Reshaping a minibinder against a DUF1905 domain-containing protein

The starting design was a minibinder of 63 residues, folded into three helices. It rested its first two helices, and the loop between them, against the strands and loops of its target, a DUF1905 domain-containing protein from Actinomycetes. Every structure and binding effect described here was computed, not measured.

The target sequence: MYSFTARVWEHEGAGAWHFLSVPEAVADEIEEKYGHRTTGFGAVKVRVRIGGSRWSTSLFPDKGRGTYVLPVKKAVRTAEGLADGSTAAVELEVAM

The starting binder: SAAIRPLLEVADDPDLFDDFAELADRIYDQFVAEYGPNPDIYSDEELIEIIRRIYERIKREDQ

Predicted starting complex, target first:
Amino acid sequence: MYSFTARVWEHEGAGAWHFLSVPEAVADEIEEKYGHRTTGFGAVKVRVRIGGSRWSTSLFPDKGRGTYVLPVKKAVRTAEGLADGSTAAVELEVAM
Amino acid sequence: SAAIRPLLEVADDPDLFDDFAELADRIYDQFVAEYGPNPDIYSDEELIEIIRRIYERIKREDQ
Repeated sequence: MYSFTARVWEHEGAGAWHFLSVPEAVADEIEEKYGHRTTGFGAVKVRVRIGGSRWSTSLFPDKGRGTYVLPVKKAVRTAEGLADGSTAAVELEVAM
Repeated sequence: SAAIRPLLEVADDPDLFDDFAELADRIYDQFVAEYGPNPDIYSDEELIEIIRRIYERIKREDQ
């Protein structure tokens, strides 16, 4: 179980994908403990809570930032009032 | 070690697919079926091309 705050950001591209970045200390620990057990395109499966929203998703490695990013889908953003620039309090557990 | 960038290069329709992780899982499942489980043996350019073919197939199937 990990707890942290992070800023939601909108990816610049054709789509309006939104992510938050896992802080470096947390990302380093996750990589050390679980980086060899990834699925998909290097992803780490997680369960996440932000406010009253709980869902399953994945952390994706982001080589440009040296961390993991977590997609924040529209249903969660709508429920929790999150947008580009919002700060979220995140609770996360690796689900592997 | 595959990274998020090939997926972001291709996945351009968040109105059609609003859950990035679910889309990535669908793409990976078809990738494994056609190319095997190891994306790391492909260049980024090859991965983008393969992922685009799979993504376009998924789009057609969802219509």

Much of the interface was aromatic. The target's W17 was surrounded by binder residues L8, A11, P14, F20 and L23. The target's F60, on a strand, met I4, L7, F20, A21 and A24, while its F41, on a loop, lay among L7, I27, Y28, F31, P39 and I51. The binder's D19 and D25 formed salt bridges with the target's K73 and K45, respectively. Each step changed the best design so far, which I will call the template.

With F17→Y + I27→V + I51→L in place, the binder was predicted to roughly match the template, so the starting design stayed. Binder loop position 17 only grazed the target's W17, before and after. Positions 27 and 51, in the second and third helices, lost steady contact with the target's F41, as did L7. Those particular contacts seemed to be dispensable.

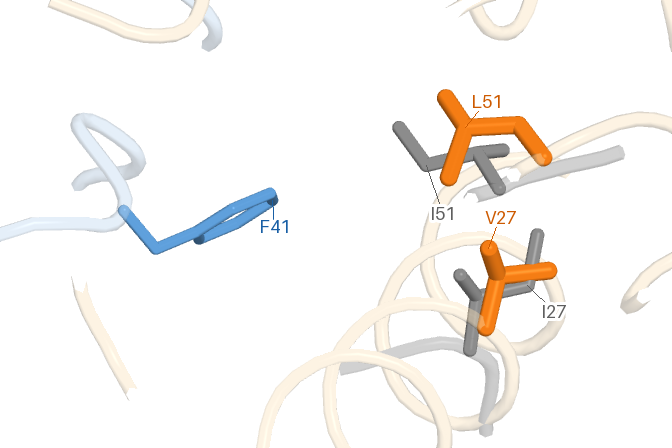
The I27→V and I51→L changes beside the target's F41, with old side chains in gray, new ones in orange and target residues in blue. The close-ups each come from a single predicted structure, whose polar contacts are dashed; the text follows the consensus of the predictions, so the two can differ.

The L7→D + F17→M + F31→N variant's predicted grip on the target was far looser than before. It could not be placed on the target reliably, so its contacts were unknown. The binder's L7 had touched the target's F41 and F60, and its F31 had also met F41. Polar side chains probably suited those oily rings poorly, though no single change could be blamed.

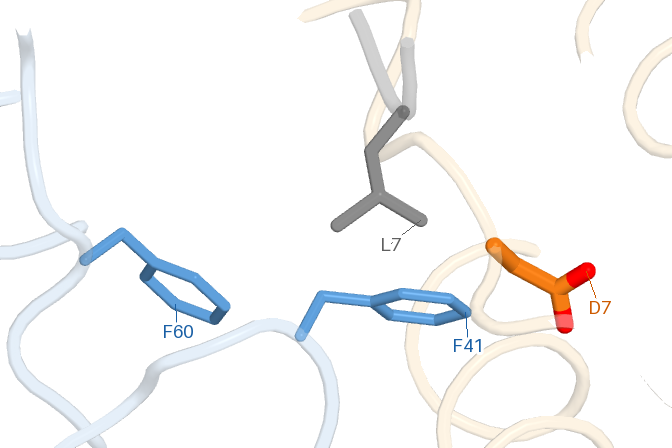
The L7→D change near the target's F41 and F60, with the variant laid onto the earlier design's pose.

The I51→L mutant was expected to bind much as the template did, and was not kept. Leucine touched the target's F41 as isoleucine had, consistent with an exchange between hydrophobic side chains of equal size.

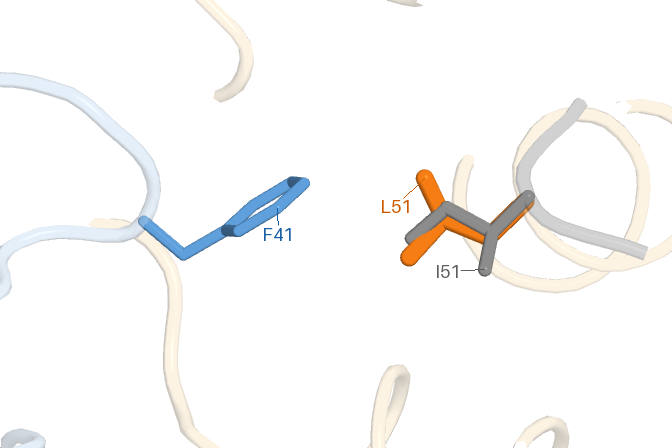
The I51→L change beside the target's F41.

With L23→F in the second helix, the binder was again predicted to perform about level with the template. Leucine had rested against the target's W17, but the larger ring found no lasting partner. The binder's D19 also traded its salt bridge to the target's K73 for a hydrogen bond to T57, so losses and gains may have balanced.

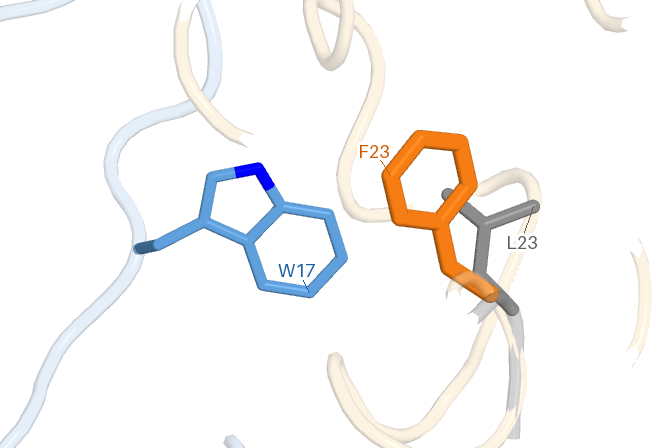
The L23→F change and the target's W17.

The A3→P + F20→P variant's modelled grip was looser than the template's. In the first helix, P3 settled against the target's F41, which alanine had only brushed. At the start of the second helix, F20 had reached the target's W17, F19, F60 and P71, and proline kept all but F60. The backbone hydrogen bond from binder A11 to target W17 also disappeared. New contacts elsewhere apparently did not compensate, but this step could not separate the two prolines.

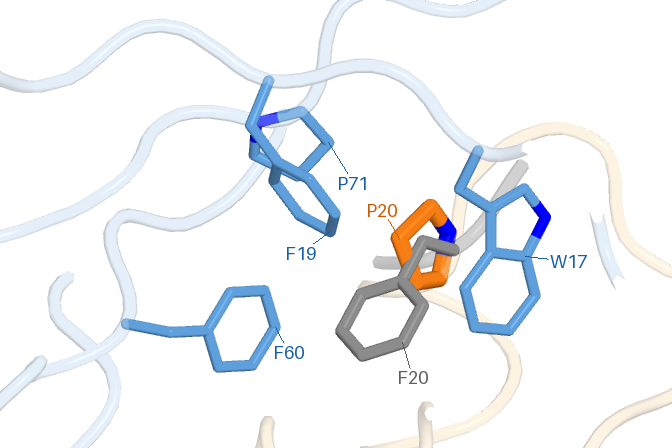
The F20→P change among the target's W17, F19, F60 and P71.

The P6→A + D25→E mutant was predicted to bind more avidly, and it became the template. Position 6, in the first helix, had no stable target contact either way, and E25 actually gave up the salt bridge to the target's K45. The gains lay elsewhere: binder I4 reached target F41, binder A11 made a backbone hydrogen bond with target G15, and binder D12 met target A14. Alanine and glutamate generally favor helices more than proline and aspartate do, so steadier helices were a plausible explanation, with neither change singled out.

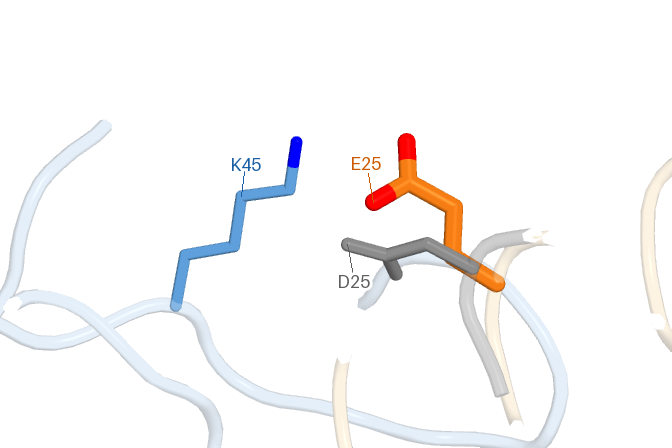
The D25→E change beside the target's K45.

With F20→P alone on this new template, the binder was predicted to underperform by a wide margin. Proline still touched the target's W17, F19, F60 and P71, but the binder's loop loosened: A11 lost its hydrogen bond to target W17, and D12 and P14 left the target's A14 and A16. Fresh contacts from binder D18 to the target's K73 and K74 did not rescue it. In this setting, the small proline ring seemed a poor substitute for a broad aromatic one.

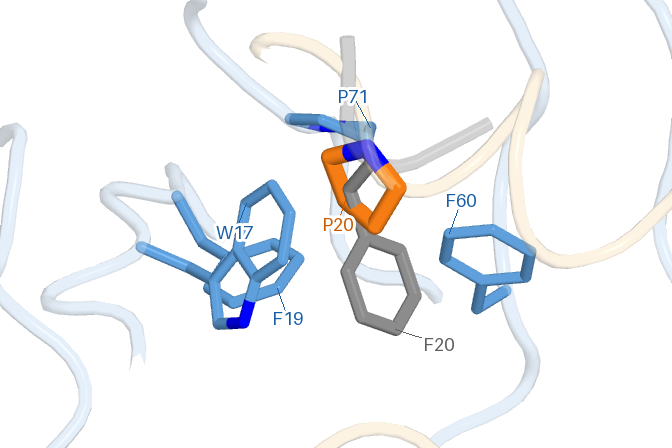
The F20→P change with the target's W17, F19, F60 and P71.

The A11→N + D18→E + L23→I variant's computed grip was far looser than before. The binder's N11 and I23 both stayed against the target's W17, and its E18 met the target's K74, but position 11 lost its backbone hydrogen bond to W17. Asparagine may have crowded a loop site that fitted alanine, although the other changes could have contributed.

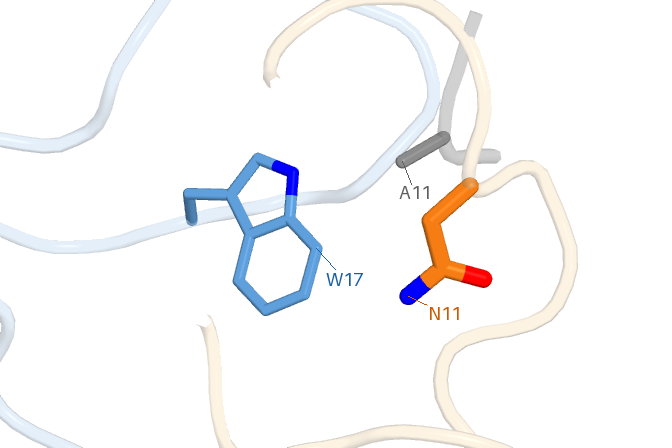
The A11→N change beside the target's W17.

The L8→W + F17→Y + F20→Y mutant was expected to bind far less avidly than the template. In the first helix, L8 had touched the target's H11, W17 and F19, whereas tryptophan kept only F19. The binder's Y20 lost the target's F60, and its Y17 made no persistent contact. Larger side chains thus reached fewer partners, which suggested a poor fit for the combination.

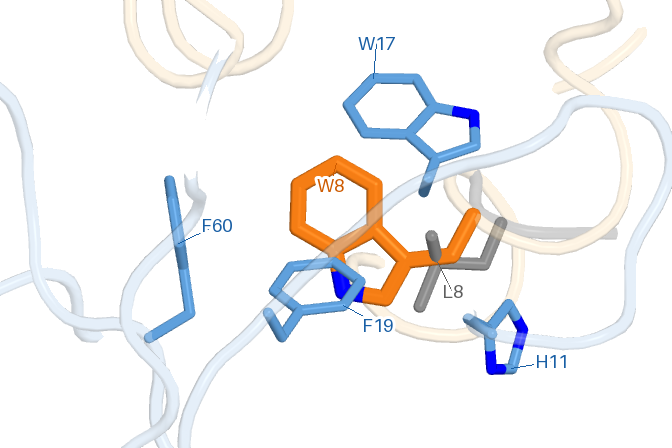
The L8→W change among the target's H11, W17, F19 and F60.

With A3→P alone, the binder was predicted to match the template, and the change was set aside. Alanine already touched the target's F41 here, and proline did the same. Proline is often tolerated in a helix's first turn, where its missing backbone hydrogen matters little.

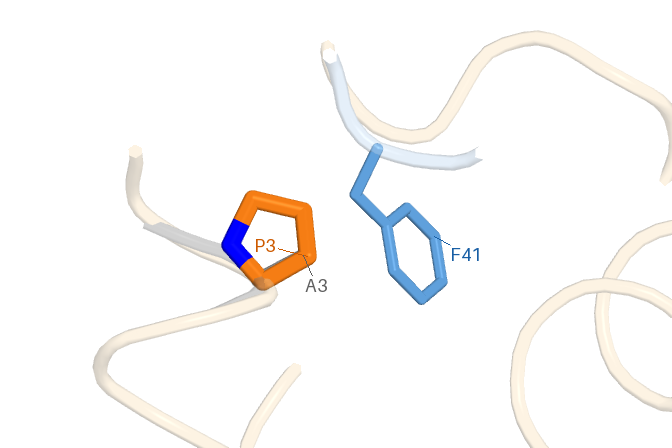
The A3→P change beside the target's F41.

The F20→V + A21→M variant's predicted hold was far weaker than the template's. The binder's V20 kept the same target partners as phenylalanine, while its M21 added the target's S58 to T57 and F60. The contacts did little to explain the drop. Valine's smaller surface or crowding by methionine might have been responsible.

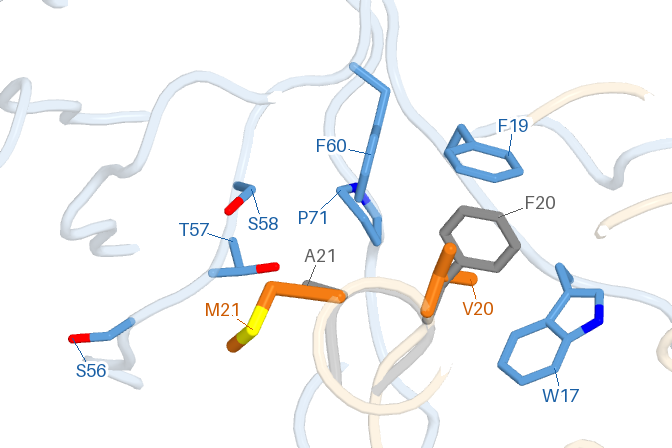
The F20→V and A21→M changes near the target's W17, F19, T57, S58, F60 and P71.

The I48→V mutant was expected to bind less avidly than the template. Neither side chain at this third-helix position steadily touched the target, though binder P14 lost contact with target A16. I would infer an indirect effect, perhaps because removing a methyl group disturbed the binder's own packing.

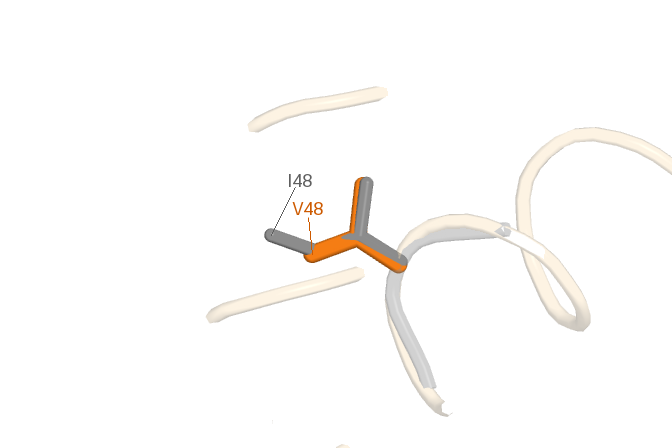
The I48→V change, with no target residue close enough to be drawn.

With I4→L + F20→P + I51→L in place, the binder was predicted to outperform the template, and all three changes were carried forward. Binder position 4 moved from the target's F41 and F60 to its D62. The binder's P20 kept the target's W17 but left F19, F60 and P71 for K73, while L51 stayed off the interface. The binder's E25 gained a salt bridge to the target's K45 and a hydrogen bond to S58. Proline at position 20 had been very costly alone, so its effect evidently depended on its company. The leucines may have allowed a different seating, but the credit belonged to the combination.

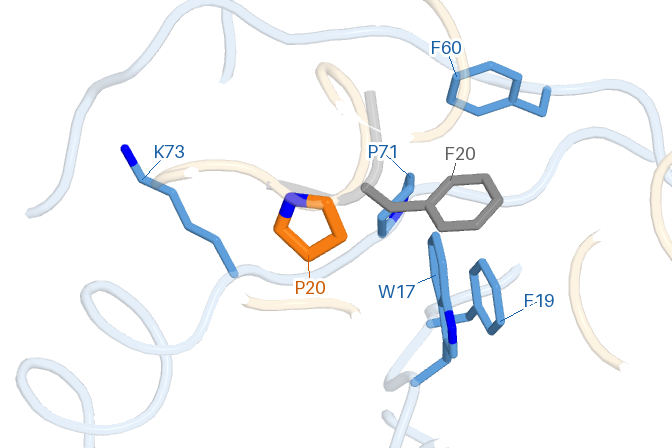
The F20→P change among the target's W17, F19, F60, P71 and K73.

The A3→P + A11→L variant's modelled grip was far looser than that of this new template. The binder's P3 still met the target's F41, and its L11 kept both the contact and the hydrogen bond with target W17. Further along the binder's loop, however, D18 lost a salt bridge to target K73, and D19 lost its hold on target T57 and K73.

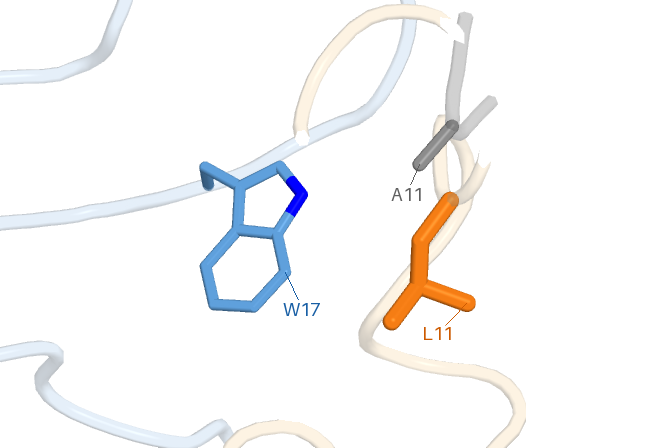
The A11→L change beside the target's W17.

The A11→L mutant, without the added proline, was also expected to bind far less avidly, so that change was enough by itself. Contact with the target's W17 survived, but the bonds from binder D18 and D19 to target K73 and T57 again broke. Together with the asparagine result, this suggested that extra bulk at position 11 displaced the surrounding loop.

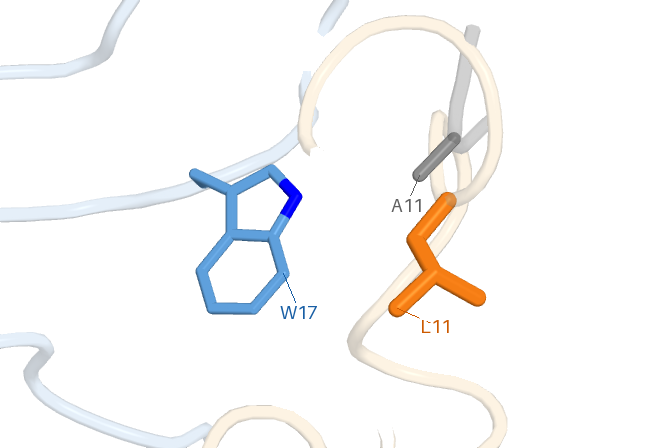
The A11→L change and the target's W17.

With just A3→P added, the binder was predicted to outperform the template, and it took over that role. Proline touched the target's F41 as alanine had, and the binder's S1 gained a hydrogen bond to the backbone of the target's P61. Proline may have stiffened the binder's N terminus in a useful position. On the earlier template, where the change had been neutral, that bond had not been gained.

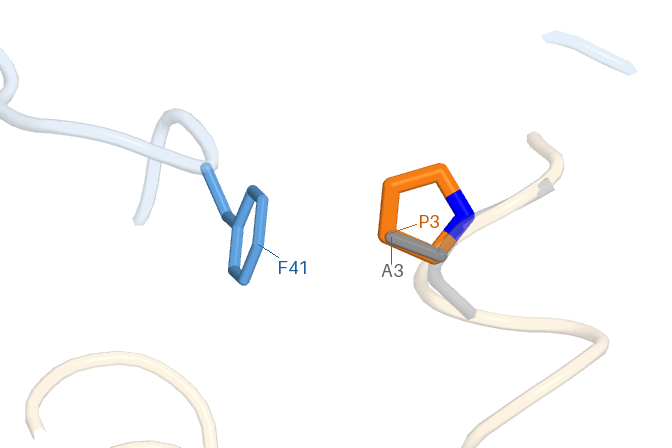
The A3→P change and the target's F41.

The L8→M + P39→V variant's computed grip was looser than before. The binder's M8 kept leucine's contacts with the target's H11, W17 and F19, and V39, in a binder loop, still met target F41. Yet the hydrogen bonds from binder S1 to target P61 and from binder E25 to target S58 were lost, and binder Y28 left target F60. Both replacements allow more flexibility, and either might have let the binder shift.

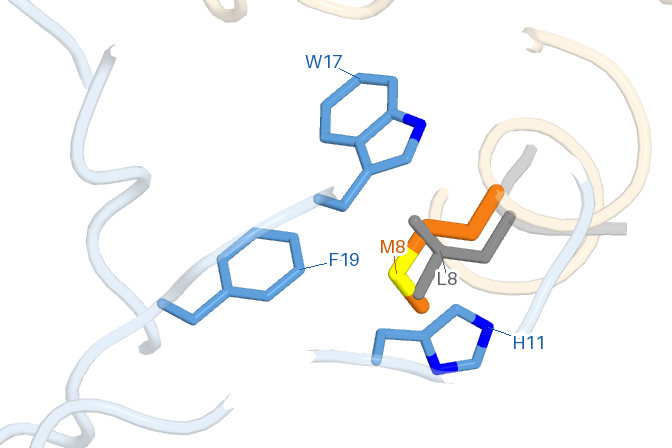
The L8→M change among the target's H11, W17 and F19.

The best design overall therefore carried A3→P + I4→L + P6→A + F20→P + D25→E + I51→L. It was predicted to bind far better than the starting design, and its interface was modelled with confidence.

Its sequence: SAPLRALLEVADDPDLFDDPAELAERIYDQFVAEYGPNPDIYSDEELIEILRRIYERIKREDQ

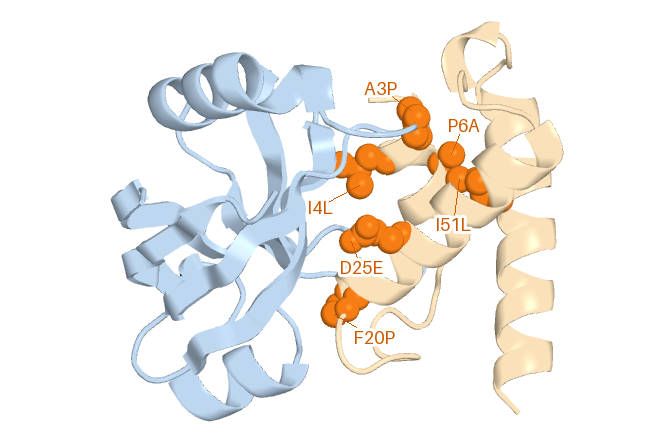
The whole final complex, with the target in pale blue, the binder in pale orange and the side chains that differ from the start as orange spheres.

So what did this target want from a binder? The predictions favored hydrophobic cover for its aromatic rings. Binder L7, L8, A11, P14, P20 and L23 surrounded the target's W17, binder A21, A24 and Y28 covered its F60, and binder P3, Y28, F31 and P39 enclosed its F41. Around them, the favored design used acidic side chains, with binder D18, D19 and E25 engaging the target's K73, T57, K45 and S58. Position 11 did best with a small alanine, and position 8 with leucine. Position 20 did well with phenylalanine, or with proline when leucines at 4 and 51 came with it, and only in that background did proline at 3 help.

The predictions argued against enlarging binder position 11 or trimming I48. Less certainly, since these changes came in groups, they also argued against polar residues at 7 and 31, bulkier ones at 8 and 21, and valine or tyrosine at 20. Above all, they favored judging each change on the template that would carry it, because the same side chain could fare very differently once other positions had changed.